# Editing a nanobody against a Pedobacter FCP1 homology protein

The target is an FCP1 homology domain-containing protein from Pedobacter.

Target sequence: MKRLFKTVVFGICNLYFKYRFRRSIKDTVRNQEIYLVDIDNTLADTWPSLQDYVYRNENHRYGSLSIFIGMRNFILDKTRTRQKVIFISARSYLDYFSTRKWLAANGLKADCVILVRRAEDKLDYINELLSRGVPVVYIDDLSYGHESGVMKLYEKVILKLKEMPIKYLGIKEIELINSAYETSNQGTKENSAYHQNYRSN

Starting nanobody, numbered sequentially along the chain: EVQLVESGGGVVQPGGSLRLSCAASGSTGIILMEYWYRQAAGIERELIATIRSDDSRSYVDSVKGRFTISRDNSENTMYLQMNSLRAEDTGLYYCAALVLGRGSLPDYWGQGTLVTVSS

Here is the predicted structure of the unmutated complex.
Amino acid sequence: MKRLFKTVVFGICNLYFKYRFRRSIKDTVRNQEIYLVDIDNTLADTWPSLQDYVYRNENHRYGSLSIFIGMRNFILDKTRTRQKVIFISARSYLDYFSTRKWLAANGLKADCVILVRRAEDKLDYINELLSRGVPVVYIDDLSYGHESGVMKLYEKVILKLKEMPIKYLGIKEIELINSAYETSNQGTKENSAYHQNYRSN
Amino acid sequence: EVQLVESGGGVVQPGGSLRLSCAASGSTGIILMEYWYRQAAGIERELIATIRSDDSRSYVDSVKGRFTISRDNSENTMYLQMNSLRAEDTGLYYCAALVLGRGSLPDYWGQGTLVTVSS
Repeated sequence: MKRLFKTVVFGICNLYFKYRFRRSIKDTVRNQEIYLVDIDNTLADTWPSLQDYVYRNENHRYGSLSIFIGMRNFILDKTRTRQKVIFISARSYLDYFSTRKWLAANGLKADCVILVRRAEDKLDYINELLSRGVPVVYIDDLSYGHESGVMKLYEKVILKLKEMPIKYLGIKEIELINSAYETSNQGTKENSAYHQNYRSN
Repeated sequence: EVQLVESGGGVVQPGGSLRLSCAASGSTGIILMEYWYRQAAGIERELIATIRSDDSRSYVDSVKGRFTISRDNSENTMYLQMNSLRAEDTGLYYCAALVLGRGSLPDYWGQGTLVTVSS
């Protein structure tokens, strides 16, 4: 009985987020890129919060997360230039409102936030965009296992994404964005990491 | 202020080959991705090949096995080797780059180079 009820509730939530997604992209021009952006360890600095759990619950933890300043500035730049940004996360459906509150508190008002049960389920949304001929920029570190102190990667999913006709920005690209964007929208001083990258090895 | 300039387009017979070049010049930042698009008359621009900072490469199915993307970082130049060309490959070919610049994250685009495959 409880297993069947849980399955029905998850099914309803899945349909709800697919509906919200389709509404969000309804008016998208065919050549307009859509940014599909993960939250944990992509935008939110989630790793430290899992090393020493001092929170009342997951909603408290998510509300307390620091943001990666560089990635925040990158996403704000895309929003300012009127590009569509959709957040997608494998957080529990119960954390939907804390997720939206945290985004808003960091200046990232999102028209569309999608929650999925598993990281692999994000591919359904990417494939829907591709089937509509919509260019996709997908930003997701695709790491897991942080509570064990050892980062693991969804390597099969990453390999598949690299073979798809999308702009996949993974862990290395996220690190480069953070290094380059950390101070660009906050101050008047030149970013020293930016100058170092000009020189390369 | 990155400028991308394509070259190497032209007229070629079916089954022929062309090598497109994309030279980058000007003030440069970190290049996250480099890619080729093509646009046939009356059709939207299509992403056809990507090369990443880790040198991994991807292609759409219609060009796999026929086209090869590559780059020479010492020359700041990206290439598209196009073999076994077909009439449906006719179009305007654009190179593009996602660049981390100072205070911005622009996509830079070339002007396009025309490839015509005809008998």

All structures here are predictions, and every outcome is computed from the modelled interface rather than measured.

## 1. What does S104L do in CDR3?

The binder's Ser104 only grazes target Tyr181. Replacing it with leucine is predicted to be deleterious, so the starting design remains the parent sequence. The variant has no reliably modelled pose, which leaves no contacts to explain the loss.

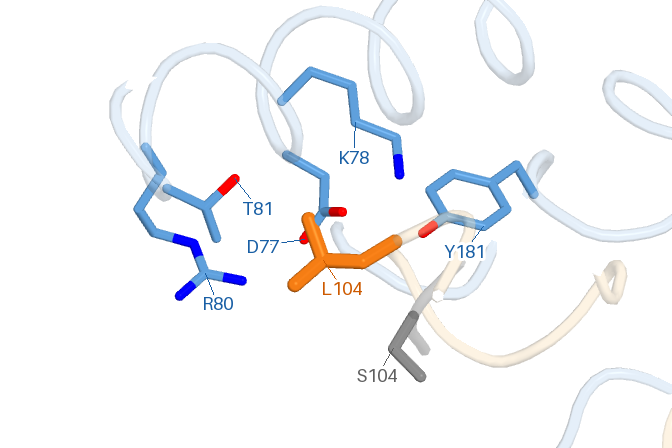
S104L overlaid on the parent's pose, with the old side chain in gray, the new one in orange, and target Asp77, Lys78, Arg80, Thr81 and Tyr181 in blue. In every panel, a dashed line is a polar contact in that particular model; the text follows the consensus of the predictions, so the two can differ.

## 2. How does S58G/R102P fare?

In CDR2, Ser58 hydrogen bonds to the backbone of target Lys162, while Arg102 in CDR3 brushes target Thr188 and Glu190. The modelled interface improves, and both edits enter the parent sequence.

Gly58 lies lightly against target residues 162–164, and the binder's nearby Ser56 now packs against target Lys162. Pro102 rests on target Tyr194, and framework Glu44 gains a hydrogen bond to target Asn31. Glycine may let CDR2 settle more comfortably, though this variant alone cannot separate the edits.

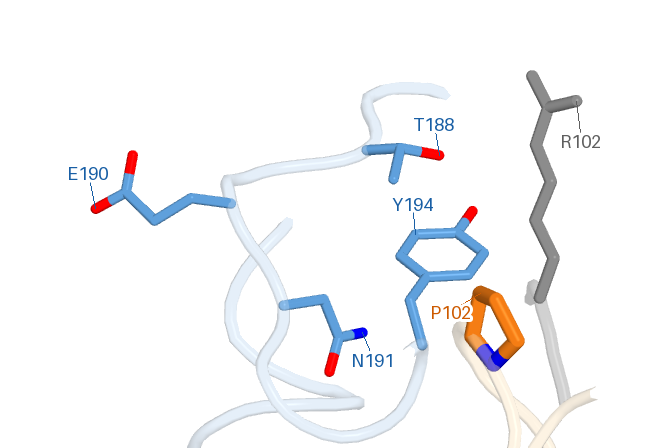
R102P beside target Thr188, Glu190, Asn191 and Tyr194.

## 3. What happens with P102F/G103T?

Pro102 sits against target Tyr194, and Gly103 shares a backbone-to-backbone hydrogen bond with target Ala180. Changing both is a predicted loss.

The binder shifts, leaving Phe102 with only glancing contacts, while the Thr103 backbone bonds to target Tyr181 instead. Proline and glycine may support a turn that the bulkier pair distorts.

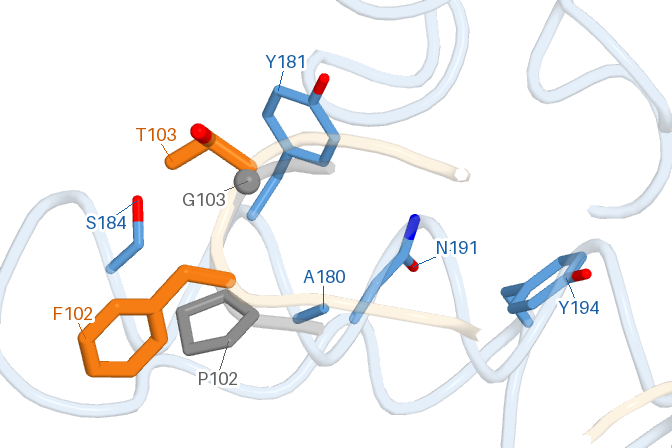
P102F/G103T near target Ala180, Tyr181, Ser184 and Tyr194.

## 4. Does R57K make a difference?

Arg57 in CDR2 makes marginal contact with target Lys162 and Glu163. The edit is predicted to be neutral and is not kept. Lysine preserves both the positive charge and those faint contacts, which probably explains the result.

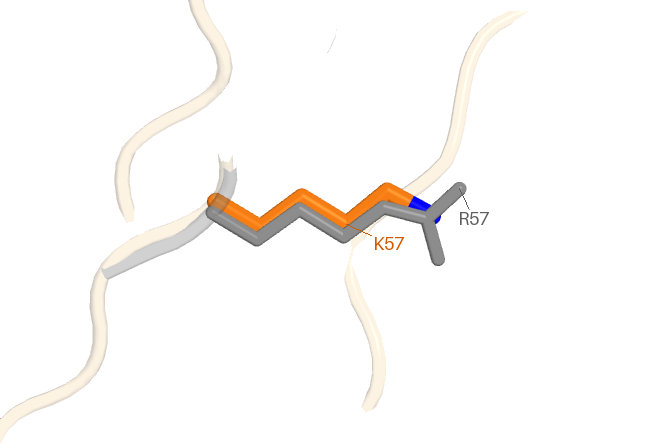
R57K, with no target residue close enough to draw.

## 5. How does CDR1 respond to I30T?

Ile30 just reaches target Leu176 and His195. With threonine, the modelled interaction is about as strong as before, and the parent sequence stays.

The pose moves, and Thr30 finds no consistent partner. The binder's Glu34, Asn73 and Asn76 also let go of target Arg199, suggesting that these contacts contribute little.

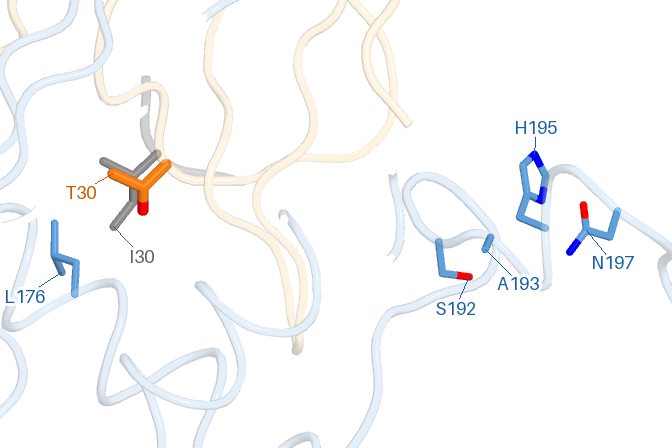
I30T near target Leu176, His195 and Asn197.

## 6. What about I30N/S104R?

Both binder residues make only light contact, Ile30 with target Leu176 and His195, and Ser104 with target Tyr181. The pair is predicted to be neutral and is not carried forward.

In a shifted pose, Asn30 has no lasting contact and Arg104 still skims Tyr181. Position 104 seems to accept arginine more readily than leucine, perhaps because a flexible, charged side chain can remain in water.

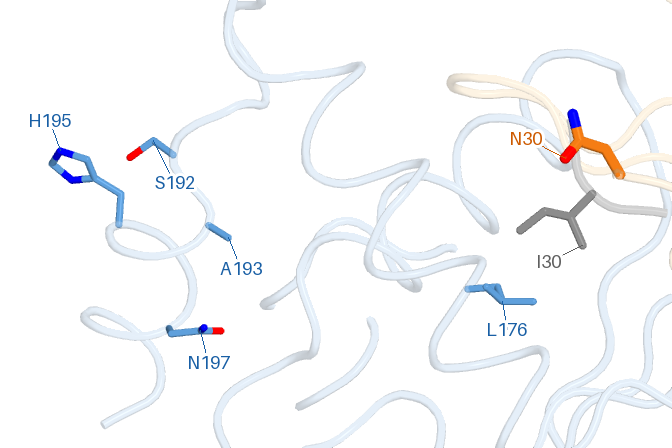
I30N near target Leu176, His195 and Asn197.

## 7. What does the reversal P102R show?

This edit exchanges Pro102, which lies against target Tyr194, for the original arginine. Predicted binding is essentially unchanged, so proline stays.

Arg102 makes no steady contact, making the Tyr194 packing look dispensable. Since this variant differs from the start only by S58G, the earlier gain probably comes from Gly58.

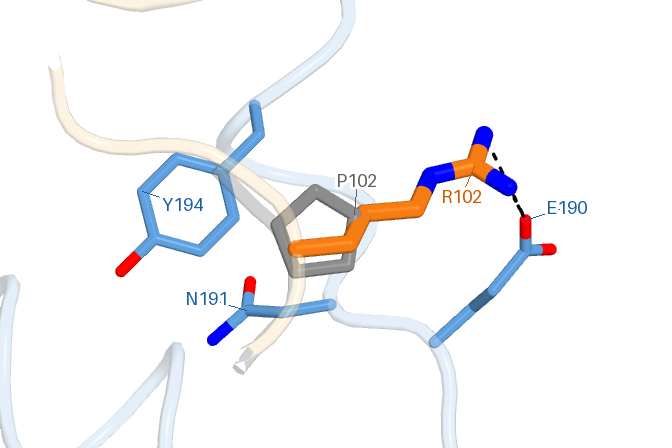
P102R beside target Glu190, Asn191 and Tyr194.

## 8. What follows from M33Q?

Met33 in CDR1 leans on Lys167, part of a target strand. Glutamine is predicted to be beneficial and joins the parent sequence.

As the pose adjusts, Gln33 keeps that packing and adds a hydrogen bond to the backbone of target Tyr168. An amide can pair with a strand's exposed backbone groups in a way methionine cannot, a likely source of the gain. The contacts with target Arg199 disappear again.

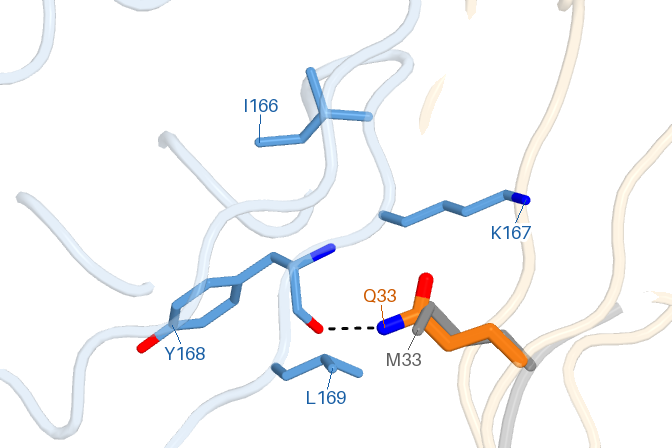
M33Q against target Ile166, Lys167, Tyr168 and Leu169.

## 9. How does L32F/R57T/G101R play out?

Leu32 in CDR1 packs against target Glu173. Arg57 grazes target Lys162 and Glu163, and Gly101 in CDR3 grazes target Ala180. The modelled interaction gets stronger, and all three edits are kept.

Phe32 spreads across target Leu169, Glu173, Leu176 and Ile177, a largely hydrophobic patch where strand meets helix. Thr57 and Arg101 remain as peripheral as their predecessors. The broad aromatic ring is therefore the likeliest contributor, although its effect is not isolated.

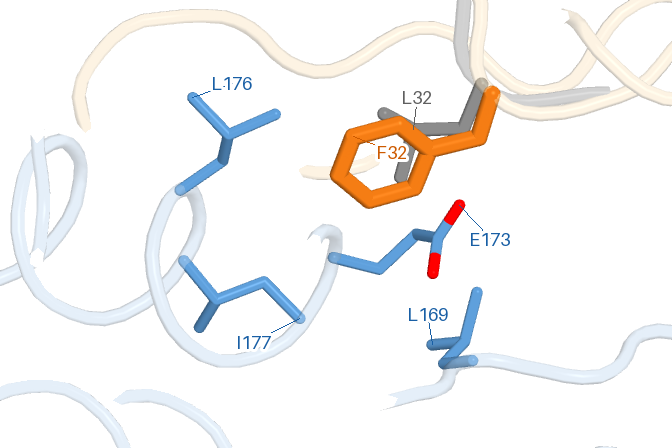
L32F against target Leu169, Glu173, Leu176 and Ile177.

## 10. Does T28S matter?

Thr28 in CDR1 has no regular partner on the target. Serine brings neither a predicted gain nor a loss, so threonine stays. Ser28 is equally detached, and the missing methyl group presumably has no role at the interface.

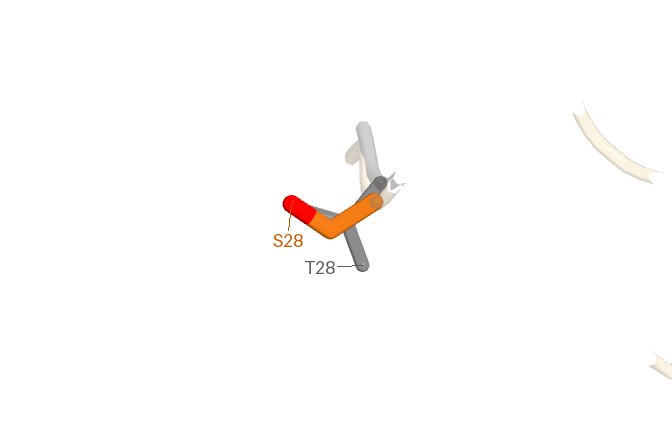
T28S, with no target residue near enough to show.

## 11. What is the effect of G58M?

Gly58 lightly touches target Lys162, Glu163 and Met164. With methionine, the modelled interface deteriorates.

Met58 does pack against target Glu163 and Pro165, and the binder's Arg52 gains bonds to the target backbone. However, Gln33 loses a hydrogen bond that it makes in the parent to the backbone of target Ile166, and Glu44 leaves target Arg30 and Asn31. Bulk here seems to buy local contact at the expense of the wider fit.

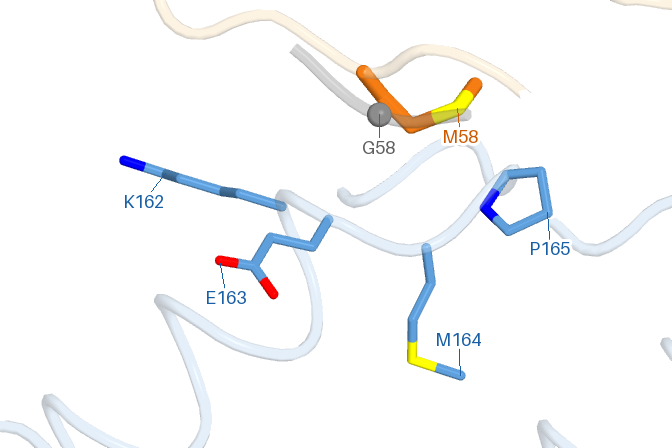
G58M beside target Lys162, Glu163, Met164 and Pro165.

## 12. Where does Y35L/D107G lead?

Tyr35 in CDR1 packs against target Lys167. Asp107 in CDR3 forms a salt bridge with the same lysine, but also sits near the like-charged target Glu33. The variant is predicted to impair binding severely.

No dependable pose emerges. Removing both partners of Lys167 may cost far more than relieving the repulsion returns, though each edit's share is unknown.

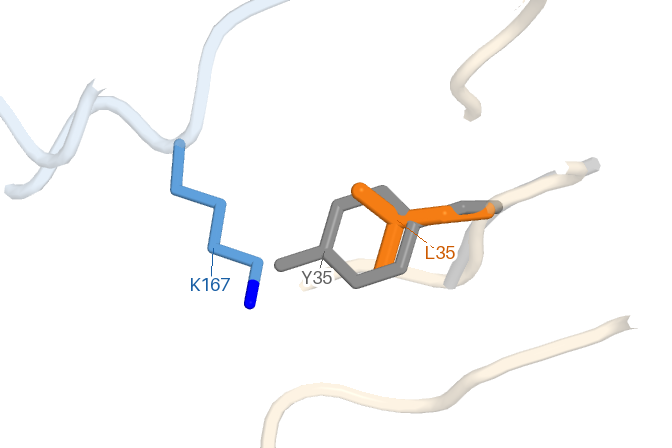
Y35L beside target Lys167.

## 13. How does CDR2 take Y59P?

Tyr59 has only slight contact with target Glu163 and Pro165. Proline produces a large predicted loss, and the binder cannot be placed with confidence.

Such faint contacts do not explain this. Proline restricts the backbone and removes its amide hydrogen, so it may disturb the nanobody's own structure.

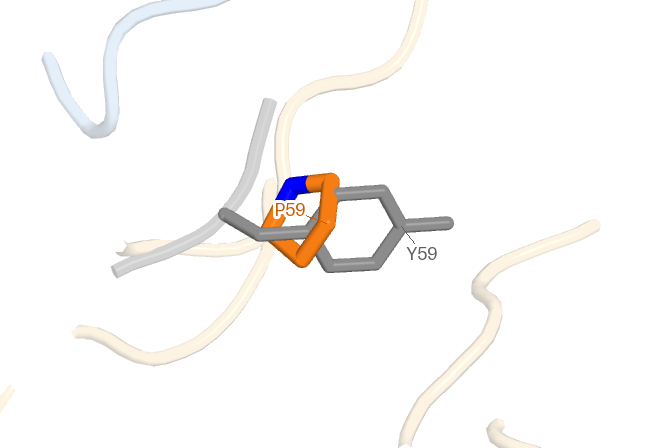
Y59P overlaid on the parent's pose, with no target residue close enough to draw.

## 14. What comes of F32L/Q33M/G58S?

These edits restore three starting residues. Phe32 covers the target's hydrophobic patch, Gln33 bonds to the backbone of target Ile166 and Tyr168, and Gly58 skims target residues 162–164. The modelled interaction gets much weaker.

The binder shifts, with Leu32 reaching only target Glu173 and Leu176, and Met33 trading the strand bonds for packing against Glu173. Ser58 regains its bond to target Lys162, but framework Glu44 and Leu47 lose their packing. This supports the joint value of Phe32, Gln33 and Gly58 without ranking them.

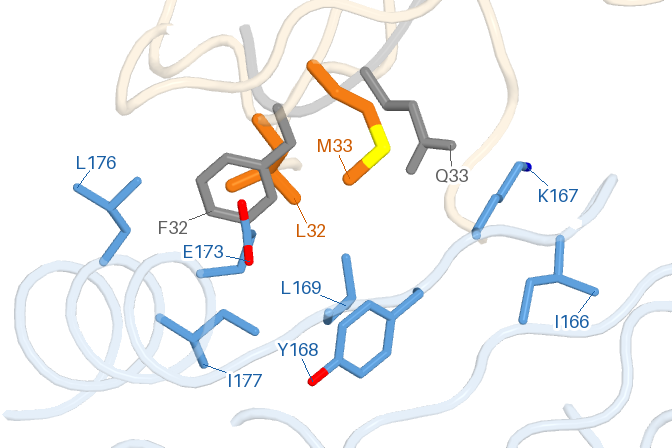
F32L/Q33M beside target residues 166–169, Glu173, Leu176 and Ile177.

## 15. What does P102E change?

In the current parent sequence, Pro102 merely brushes target Ala180. Glutamate is predicted to be strongly deleterious.

There is no trustworthy pose to interpret. Arginine is tolerated here in an earlier parent, so the negative charge may matter more than the loss of proline.

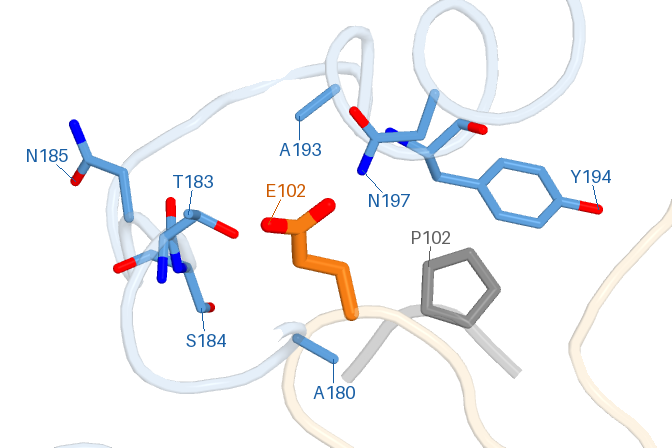
P102E near target Ala180, Thr183, Ser184 and Tyr194.

## 16. How does Y35W compare?

The binder's Tyr35 rests against target Lys167. With tryptophan, the modelled interface deteriorates sharply.

Trp35 still contacts the lysine, but Gln33 loses its bonds to the target strand, and Gly103 loses its backbone bond to target Ala180. The larger ring probably prevents the close approach that these bonds require.

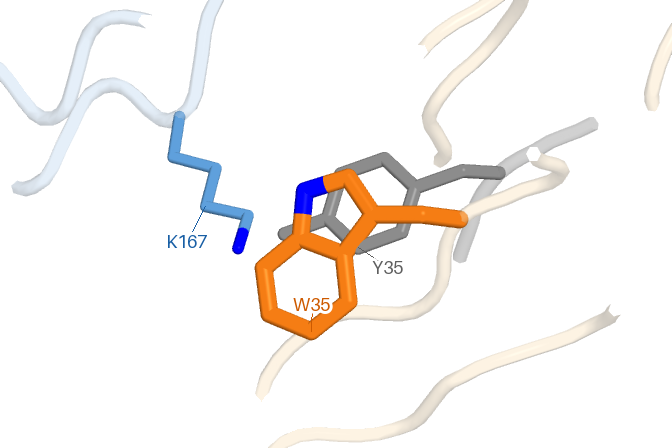
Y35W against target Lys167.

## 17. What results from F32G/S104N?

Phe32 spans target Leu169, Glu173, Leu176 and Ile177, while the Ser104 backbone now hydrogen bonds to target Tyr181. The outcome is a large predicted loss, and the parent sequence stands.

Gly32 hardly reaches the patch, and Asn104 has no stable contact. The altered pose brings some new hydrogen bonds, but breaks those from Gln33 to target Ile166 and from Arg52 to target Tyr168. Uncovering the patch is a plausible cause, though S104N may contribute.

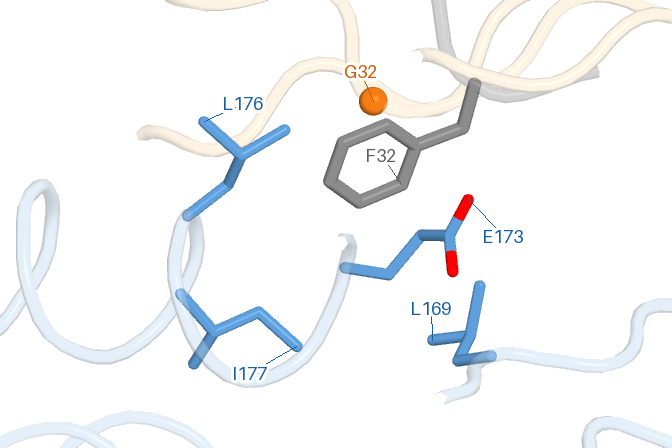
F32G beside target Leu169, Glu173, Leu176 and Ile177.

## What does this target want from a binder?

The best design is variant 9, which carries L32F/M33Q/R57T/S58G/G101R/R102P. Its interface is confidently modelled and represents a large predicted gain over the start.

Its sequence: EVQLVESGGGVVQPGGSLRLSCAASGSTGIIFQEYWYRQAAGIERELIATIRSDDSTGYVDSVKGRFTISRDNSENTMYLQMNSLRAEDTGLYYCAALVLRPGSLPDYWGQGTLVTVSS

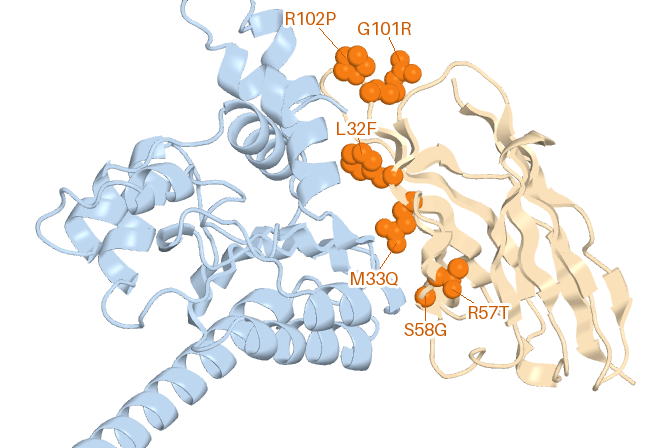
The whole complex, with the target in pale blue, the binder in pale orange and side chains that differ from the start as orange spheres.

The predictions favor hydrophobic cover for the target's helical face. An aromatic Phe32 lies over target Leu169, Leu176 and Ile177, with Leu100 alongside and Leu105 against target Phe74. The CDR3 backbone at positions 103–105 adds hydrogen bonds to target Ala180 and Tyr181.

Along the target strand, they favor a close polar fit. The Gln33 amide bonds to the backbone of target Ile166 and Tyr168, while Tyr35 and the acidic Asp107 hold target Lys167. Glycine is the preferred residue of those tried at binder position 58. Salt bridges from Arg52 to target Glu173 and from Asp54 to target Lys162 also feature, although no edit tests them.

Binder positions 28, 30 and 57 appear tolerant of the edits tried. The predictions argue against bulk at 58, tryptophan at 35, proline at 59, glutamate at 102 and leucine at 104. They also disfavor combinations that remove the Phe32 ring, enlarge both 102 and 103, or strip target Lys167 of its partners.